# Shaping a minibinder for the molecular chaperone Tir

The target is the molecular chaperone Tir from Verrucomicrobiota, possibly a single domain of it.

Target sequence: MRTTGPMPMCSLPEGFMKKEVNKLLKSLGKSLGLKNLILDDNNHCILLFDEKIVLNLELKEETERLVVYAYVGEVPLEDRENVFECLLEANCFWKETGGATIGIDKQSQTIVLAYSVDLPLKKPEAFEENLASFVEVVETWVDRLEKMAQAAAEVLGDDE

Starting binder: QHYTKDFEITDDEGFSVIVYKVGDSDDEEKYEELRREVQRLVEENKGNQRLIAALIVEAVKRIFR

Predicted starting complex, target first:
Amino acid sequence: MRTTGPMPMCSLPEGFMKKEVNKLLKSLGKSLGLKNLILDDNNHCILLFDEKIVLNLELKEETERLVVYAYVGEVPLEDRENVFECLLEANCFWKETGGATIGIDKQSQTIVLAYSVDLPLKKPEAFEENLASFVEVVETWVDRLEKMAQAAAEVLGDDE
Amino acid sequence: QHYTKDFEITDDEGFSVIVYKVGDSDDEEKYEELRREVQRLVEENKGNQRLIAALIVEAVKRIFR
């Protein structure tokens, strides 16, 4: 068998990143009481916590990153400026995002918390703790955005 | 050992979505309703993973309150 040129430095072998992530998910699965937790054929994984929090993990092989994200609320139809200012302030120096970013997804008109990690992981042993911390931030924002939406609806519904 | 299982939906192009349940809930009716809704979302939004994920959140909110 003939090779077609000099061996380039630094490329990860094909499929190596997916195997690394699936090892992390196998360990996570044991911690969560799940069997067979792996990435699907689209390099994606969806976890539903306590009938409330939906967490997404997505392997981006082209950028060599694992992206972790959650949709935490809807972009409001009214009072958008106050909500967006709140999101921008929270993002500033990651003050209220725990190191993640918060933004909007235009296609779905949703508010998204997300972070990514470079692969291979520098600290694989910290993966589960970092994930748990992120889920807590997600839950906080889900609750906060629900309250903001309720407060806005209350003002609009206050006409007699 | 019996855990409420994940559900996997595959469209006719091989696109699949697996949702893993975490927690001790035993509300089979609501999880079956969620499964059917995710199946519909995957079929209607073929290959749009990010949109499907967003719509699953709305389904969870509606079904589980």
């Amino acid at each position: 068998m003939r090779t077609t040129g000099p061996m380039p430095m630094c490329s990860l072998p094909e499929g190596f990143m997916k195997k690394e992530v699936n090892k992390l998910l196998k360990s996570l699965g044991k911690s969560l009481g799940l069997k067979n937790l792996i990435l699907d054929d689209n390099n994606h994984c969806i976890l539903l916590f306590d009938e409330k929090i939906v967490l997404n993990l997505e392997l981006k092989e082209e950028t060599e990153r694992l992206v972790v994200y959650a949709y935490v609320g809807e972009v409001p139809l009214e009072d958008r400026e106050n909500v967006f200012e709140c999101l921008l302030e929270a993002n500033c120096f990651w003050k209220e995002t725990g190191g993640a970013t918060i933004g909007i997804d235009k296609q779905s008109q949703t508010i998204v918390l997300a972070y990514s990690v470079d692969l291979p992981l520098k600290k694989p042993e910290a993966f589960e703790e970092n994930l748990a911390s992120f889920v807590e931030v997600v839950e906080t924002w889900v609750d906060r955005l629900e309250k903001m939406a309720q407060a806005a609806a209350e003002v609009l519904g206050d006409d007699e | 050992q019996h855990y409420t299982k994940d559900f996997e939906i595959t469209d006719d192009e091989g696109f699949s979505v697996i949702v893993y349940k975490v927690g001790d809930s035993d509300d089979e009716e609501k999880y079956e309703e969620l499964r059917r809704e995710v199946q519909r979302l995957v079929e209607e939004n073929k290959g749009n993973q990010r949109l499907i994920a967003a719509l699953i959140v709305e389904a969870v909110k509606r079904i589980f309150r």

Every structure and binding effect described here is predicted by computation, not measured.

## Step 1: E43D

E43D shortens binder Glu43, a helix 1 residue with no lasting target contact. When it is applied, predicted binding stays about the same, and the starting design remains the current lead. Asp43 also makes no lasting contact, which probably explains why either acid serves.

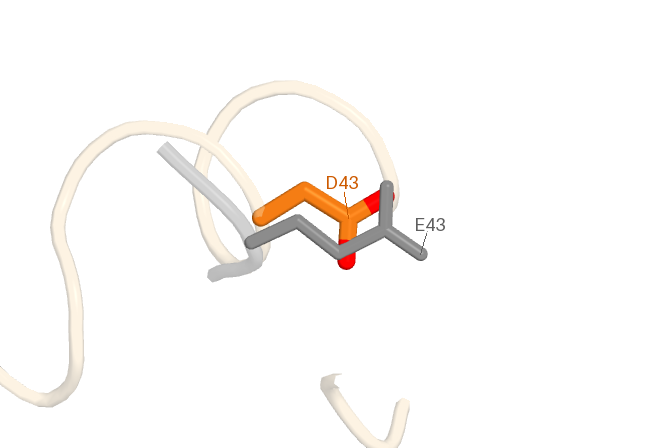
E43D, with no target residue near enough to draw; close-ups show old side chains in gray, new ones in orange and target residues in blue. Each close-up shows one of several predicted models, with close polar atoms joined by dashes; the description keeps to bonds found in a majority of the models.

## Step 2: A54P

A54P replaces binder Ala54, which rests against target Tyr71 from helix 2. Predicted affinity weakens, so alanine stays. Pro54 touches target Tyr71 and Ser108, but binder Arg50 loses its backbone hydrogen bond to Tyr71. Proline lacks an amide hydrogen and probably distorts the helix.

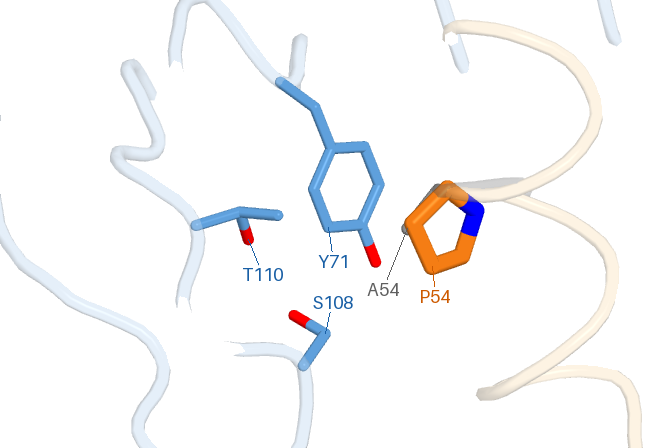
A54P beside target Tyr71, Ser108 and Thr110.

## Step 3: Y31F and F64Q

These edits change binder Tyr31 in helix 1 and Phe64 in helix 2, both touching target Glu51. They leave the design a stronger predicted binder, and it becomes the current lead. Phe31 has no persistent contact, while Gln64 still meets Glu51. The contacts do not explain the gain, and neither edit can be credited alone.

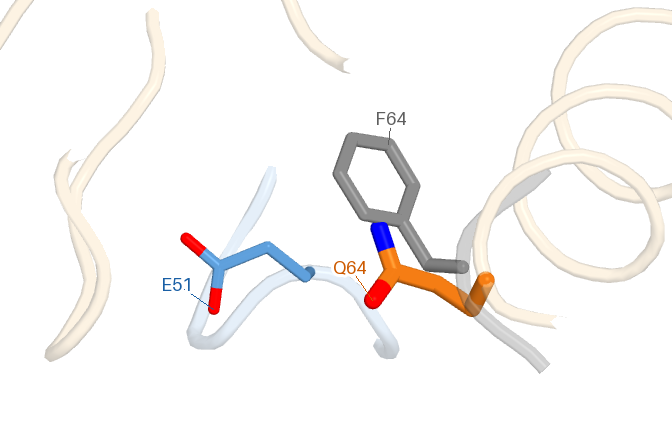
F64Q beside target Glu51.

## Step 4: A53G and V57I

In binder helix 2, Ala53 grazes target Asn56, Tyr69 and Tyr71, while Val57 lies against target Val54 and Tyr71. When A53G and V57I are applied, binding is expected to weaken sharply, and both are dropped. The variant cannot be placed reliably on the target. Glycine may loosen the helix, or isoleucine may crowd the interface.

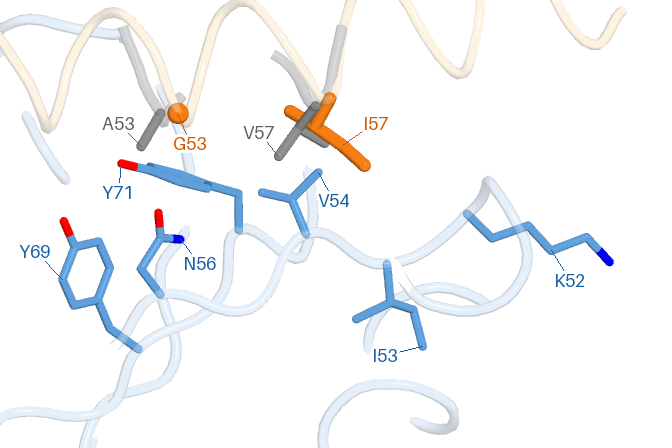
A53G and V57I near target Val54, Asn56, Tyr69 and Tyr71.

## Step 5: Y20F

Y20F removes the hydroxyl from binder Tyr20 in strand 2. This residue touches target Leu34, Leu37 and Cys45, hydrogen-bonds to the backbone of Asn36 and Ile38, and pairs its own backbone with Ile46 and Leu48. Note the large fall in predicted affinity: tyrosine stays.

Phe20 sits among target Leu32, Leu34, Leu47 and Phe49, keeping backbone pairing only with Leu48. The hydroxyl's bonds probably help hold the whole strand in position.

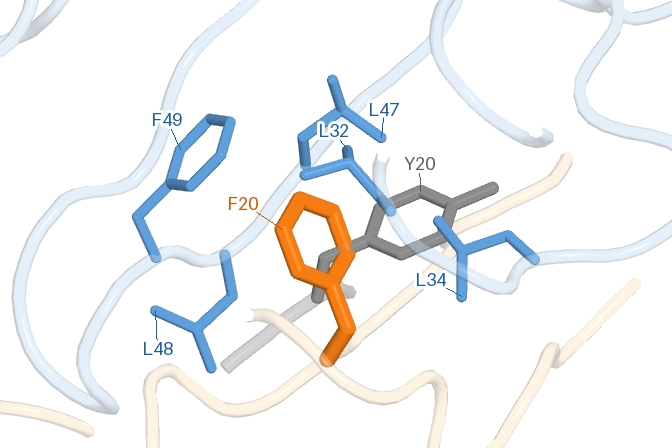
Y20F with target Leu32, Leu34, Leu47, Leu48 and Phe49, the earlier binder overlaid on the variant's pose.

## Step 6: Y20V and K21R

Y20V removes that same ring and hydroxyl, while K21R replaces binder Lys21, which forms a salt bridge with target Glu51. The pair leaves a far weaker predicted binder and is discarded. No dependable bound arrangement emerges. Losing tyrosine is the likelier cause, given step 5, although arginine may contribute.

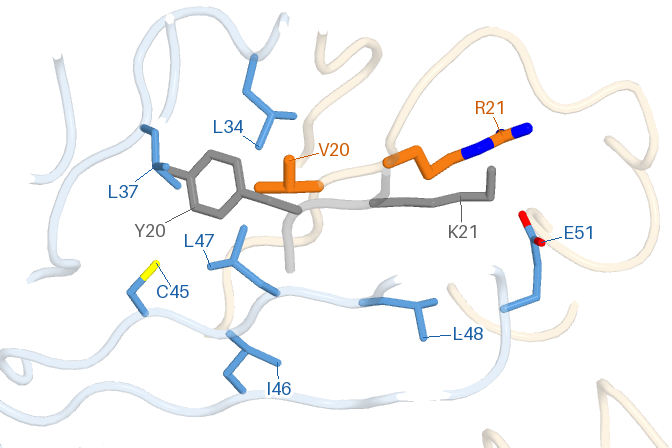
Y20V and K21R overlaid on the earlier design's pose, near target Leu34, Leu37, Cys45 and Glu51.

## Step 7: F15E and Q64M

Binder Phe15, in strand 2, leans on target Asn42, and binder Gln64 on target Glu51. When F15E and Q64M are applied, modelled binding weakens greatly, so the current lead stands.

Met64 keeps its Glu51 contact, but Glu15 only brushes target Asp41 and Asn42. New contacts from binder Asn48 to target Gln107 and binder Gln49 to target Asn42 do not compensate. An acid near target Asp41 may be repelled, though the edits are not tested separately.

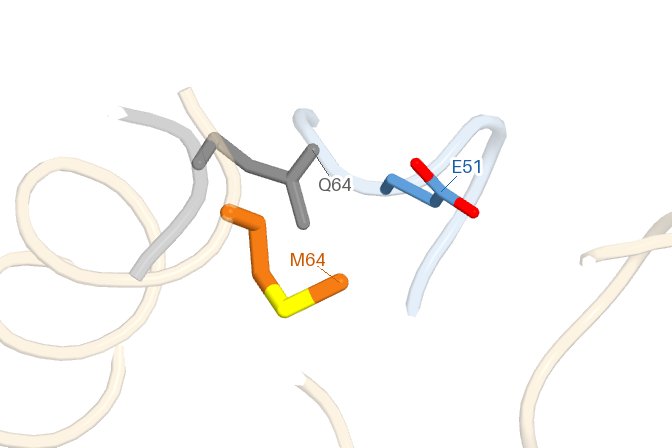
Q64M beside target Glu51.

## Step 8: N48T and E58D

N48T alters binder Asn48, a loop residue skimming target Gln107. E58D shortens binder Glu58 in helix 2, which has no stable contact in the current lead. Predicted affinity drops steeply, and neither edit is kept.

Thr48 still skims Gln107, while Asp58 lies near the like charge of target Glu74. Binder Tyr20 and Arg50 also lose packing against target Leu34 and Tyr69, respectively. Repulsion or an altered loop could be responsible.

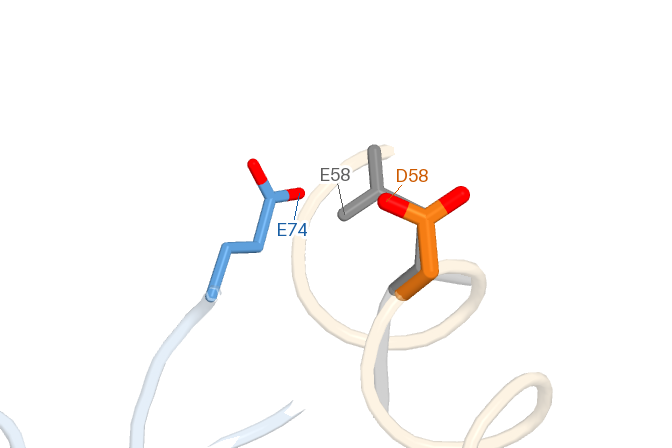
E58D beside target Glu74.

## Step 9: A53D

A53D puts an acid in place of binder Ala53, which only lightly meets target Asn56, Tyr69 and Tyr71. It leaves a stronger predicted binder, which becomes the current lead.

Asp53 fits against all three and hydrogen-bonds to target His44 and Tyr69. Binder Ile18 gains contact with target Cys45 and backbone pairing with Ile46, although binder Arg50 loses its packing against Tyr69. The carboxylate probably satisfies polar groups that alanine cannot engage.

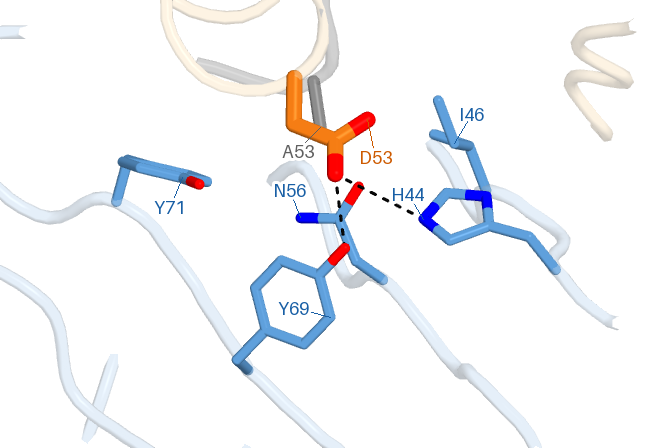
A53D among target His44, Ile46, Asn56, Tyr69 and Tyr71.

## Step 10: R50Q

R50Q neutralizes binder Arg50 in helix 2. The arginine forms a salt bridge with target Glu58, a hydrogen bond to Tyr69 and a backbone hydrogen bond to Tyr71, and lies near positive Lys60. With this edit, binding is predicted to weaken greatly, so arginine stays.

Gln50 makes only glancing contact with target Glu58, Lys60 and Tyr71. Arginine's bonds apparently outweigh any repulsion from Lys60.

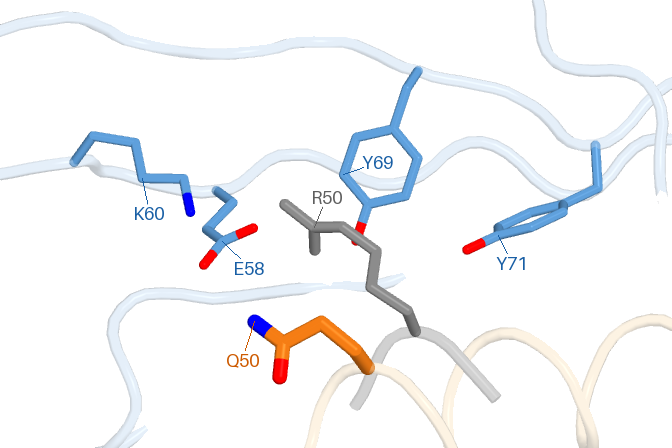
R50Q with target Glu58, Lys60, Tyr69 and Tyr71.

## Step 11: D6K and F31L

D6K reverses the charge of binder Asp6, which grazes target Lys35 from strand 1. F31L shrinks binder Phe31, which now touches target Leu48. Expected affinity is much lower, and the pair is dropped.

Lys6 finds no regular partner, and Leu31 just reaches target Glu51. Binder helix 2 gains some packing, but Ile18 and Tyr20 lose contacts, including Ile18's backbone pairing with target Ile46. Either edit may indirectly unsettle strand 2.

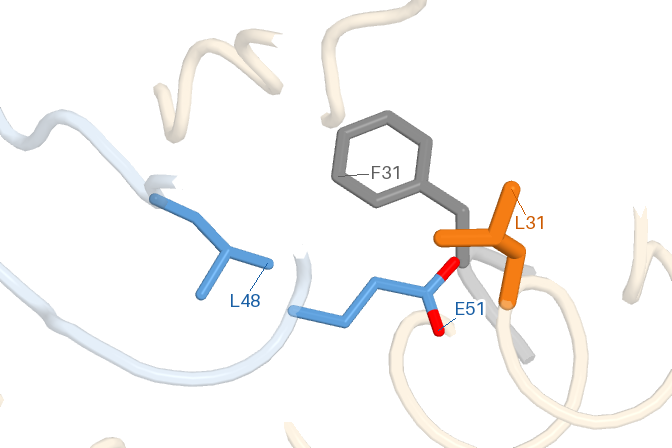
F31L near target Leu48 and Glu51.

## Step 12: D24K and Q64F

D24K changes binder Asp24, a loop residue without a consistent partner. Q64F restores phenylalanine where binder Gln64 touches target Glu51. Together they leave a stronger predicted binder and are carried forward.

Lys24 lies against target Asp50, and Phe64 against Glu51. Binder Lys21 gains a salt bridge to Glu51, while binder Ser25 loses its hydrogen bond there and binder Asp27 no longer sits close to that acid. A more positive loop plausibly suits this acidic patch, but its effect is not isolated.

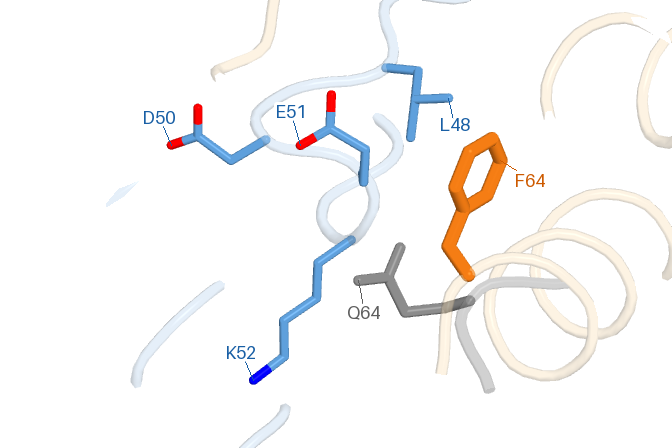
Q64F near target Leu48, Asp50, Glu51 and Lys52.

## Step 13: V57F

V57F enlarges binder Val57, seated against target Val54 and Tyr71. When it is applied, computed binding weakens, and valine stays. Phe57 keeps Tyr71 but trades Val54 for target Val72 and Gly73, and binder Lys21 loses its salt bridge. The ring is probably too bulky for valine's niche.

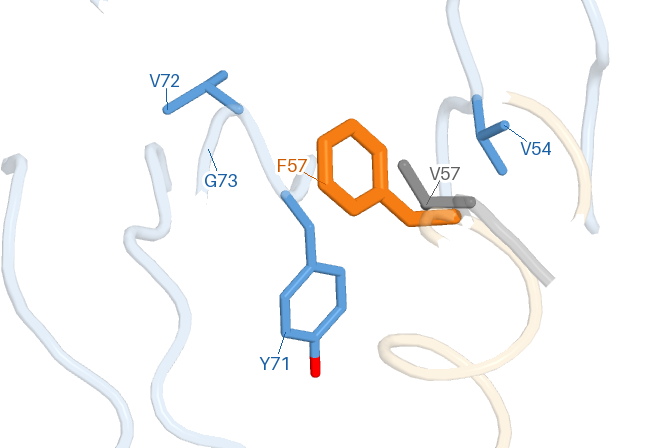
V57F with target Val54, Tyr71, Val72 and Gly73.

## Step 14: D53S and F64L

D53S replaces binder Asp53, bonded to target His44 and Tyr69, while F64L replaces binder Phe64 beside target Glu51. Predicted affinity falls a long way, so the current lead is unchanged.

Ser53 bonds only to target Asn56, and Leu64 still touches Glu51. Binder Ile18 loses its backbone pairing and Lys21 its salt bridge. Step 9 suggests that losing aspartate matters, although leucine may share the blame.

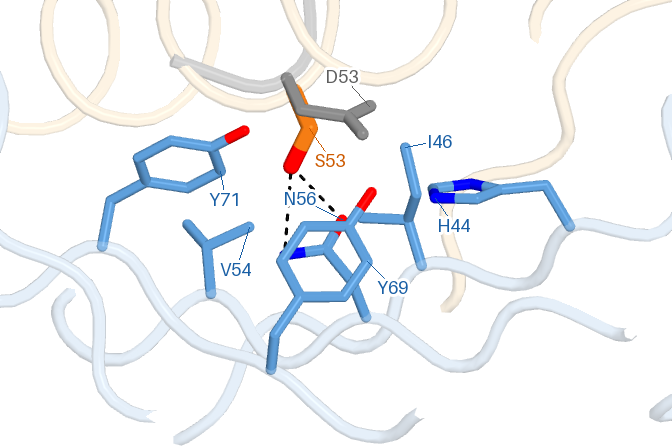
D53S among target His44, Asn56, Tyr69 and Tyr71.

## Step 15: V19I and K24Y

Binder Val19, in strand 2, contacts target Ile46, and binder Lys24 contacts target Asp50. V19I and K24Y leave a much weaker predicted binder and are set aside.

Ile19 retains its partner, but Tyr24 scarcely reaches Asp50, and binder Lys21 loses its salt bridge. The cost may come from removing the loop's positive charge, adding bulk to the strand, or both.

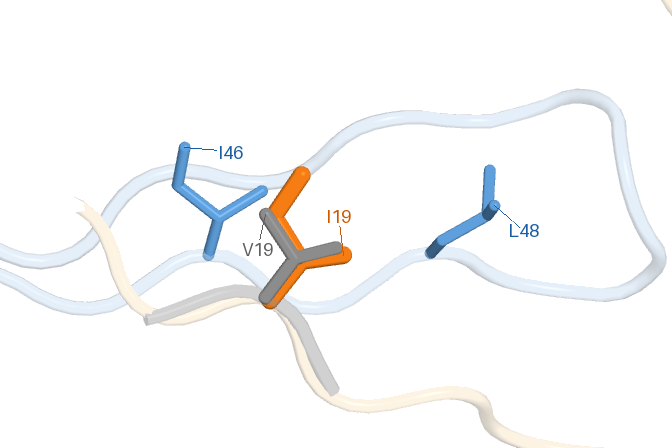
V19I beside target Ile46 and Leu48.

## Step 16: V22I and Q49R

Binder Val22, in strand 2, touches target Leu32 and Leu34 and pairs with the backbone of Leu48 and Asp50. Binder Gln49, in helix 2, rests on target His44. When V22I and Q49R are applied, binding is expected to strengthen, and both are kept.

Ile22 preserves these contacts and adds target Phe49, while Arg49 hydrogen-bonds to His44. Binder Ser16 gains hydrogen bonds to target Asp40 and Asn42, as binder Phe15 leaves Asn42. Fuller hydrophobic packing and the added bonds may both help.

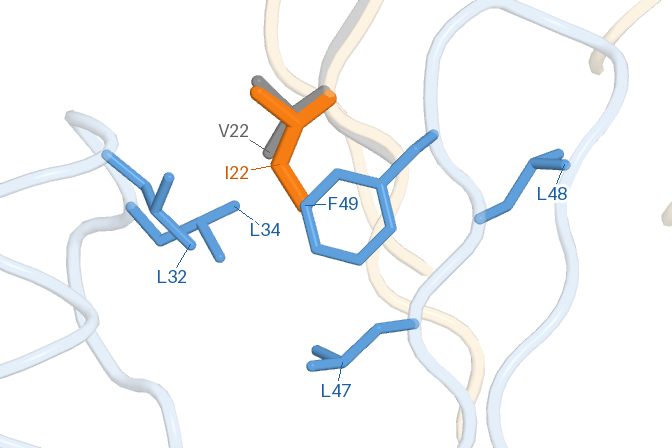
V22I among target Leu32, Leu34, Leu47, Leu48 and Phe49.

## What the target asks of a binder

The best design comes from step 16 and carries V22I, D24K, Y31F, Q49R and A53D. It is predicted to bind far better than the starting design, with a confidently modelled interface.

Final binder: QHYTKDFEITDDEGFSVIVYKIGKSDDEEKFEELRREVQRLVEENKGNRRLIDALIVEAVKRIFR

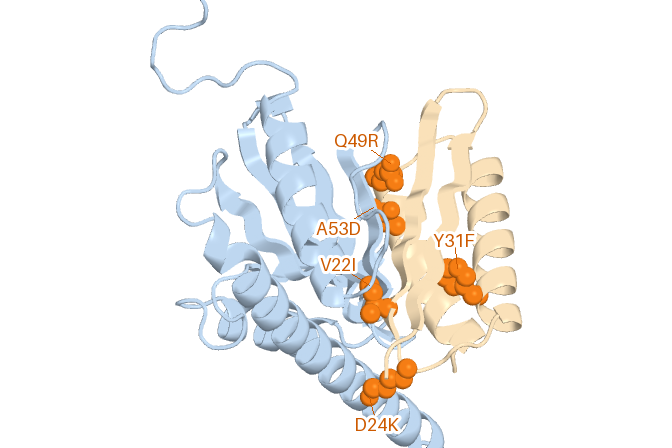
The final complex, with the target pale blue, the binder pale orange and side chains that differ from the start as orange spheres.

The predictions favor an interface carried by binder strand 2 and helix 2. The strand pairs with the backbone of target Ile46, Leu48 and Asp50, and needs tyrosine at position 20, hydroxyl included. The helix does best with Arg50 facing target Glu58, Asp53 bonding to target His44 and Tyr69, and compact Ala54 and Val57 against target Tyr71.

Paired edits give less certain support to aliphatic Ile22, positive Lys24 and Arg49, and aromatic Phe31 on the binder. Position 64 remains unresolved, since predicted gains accompany both removing and restoring phenylalanine.

The predictions argue against proline at binder position 54, a bulky ring at 57, and giving up the polar bonds at 20, 50 or 53. More tentatively, they discourage glycine within helix 2 and acids placed close to the target's own acidic residues.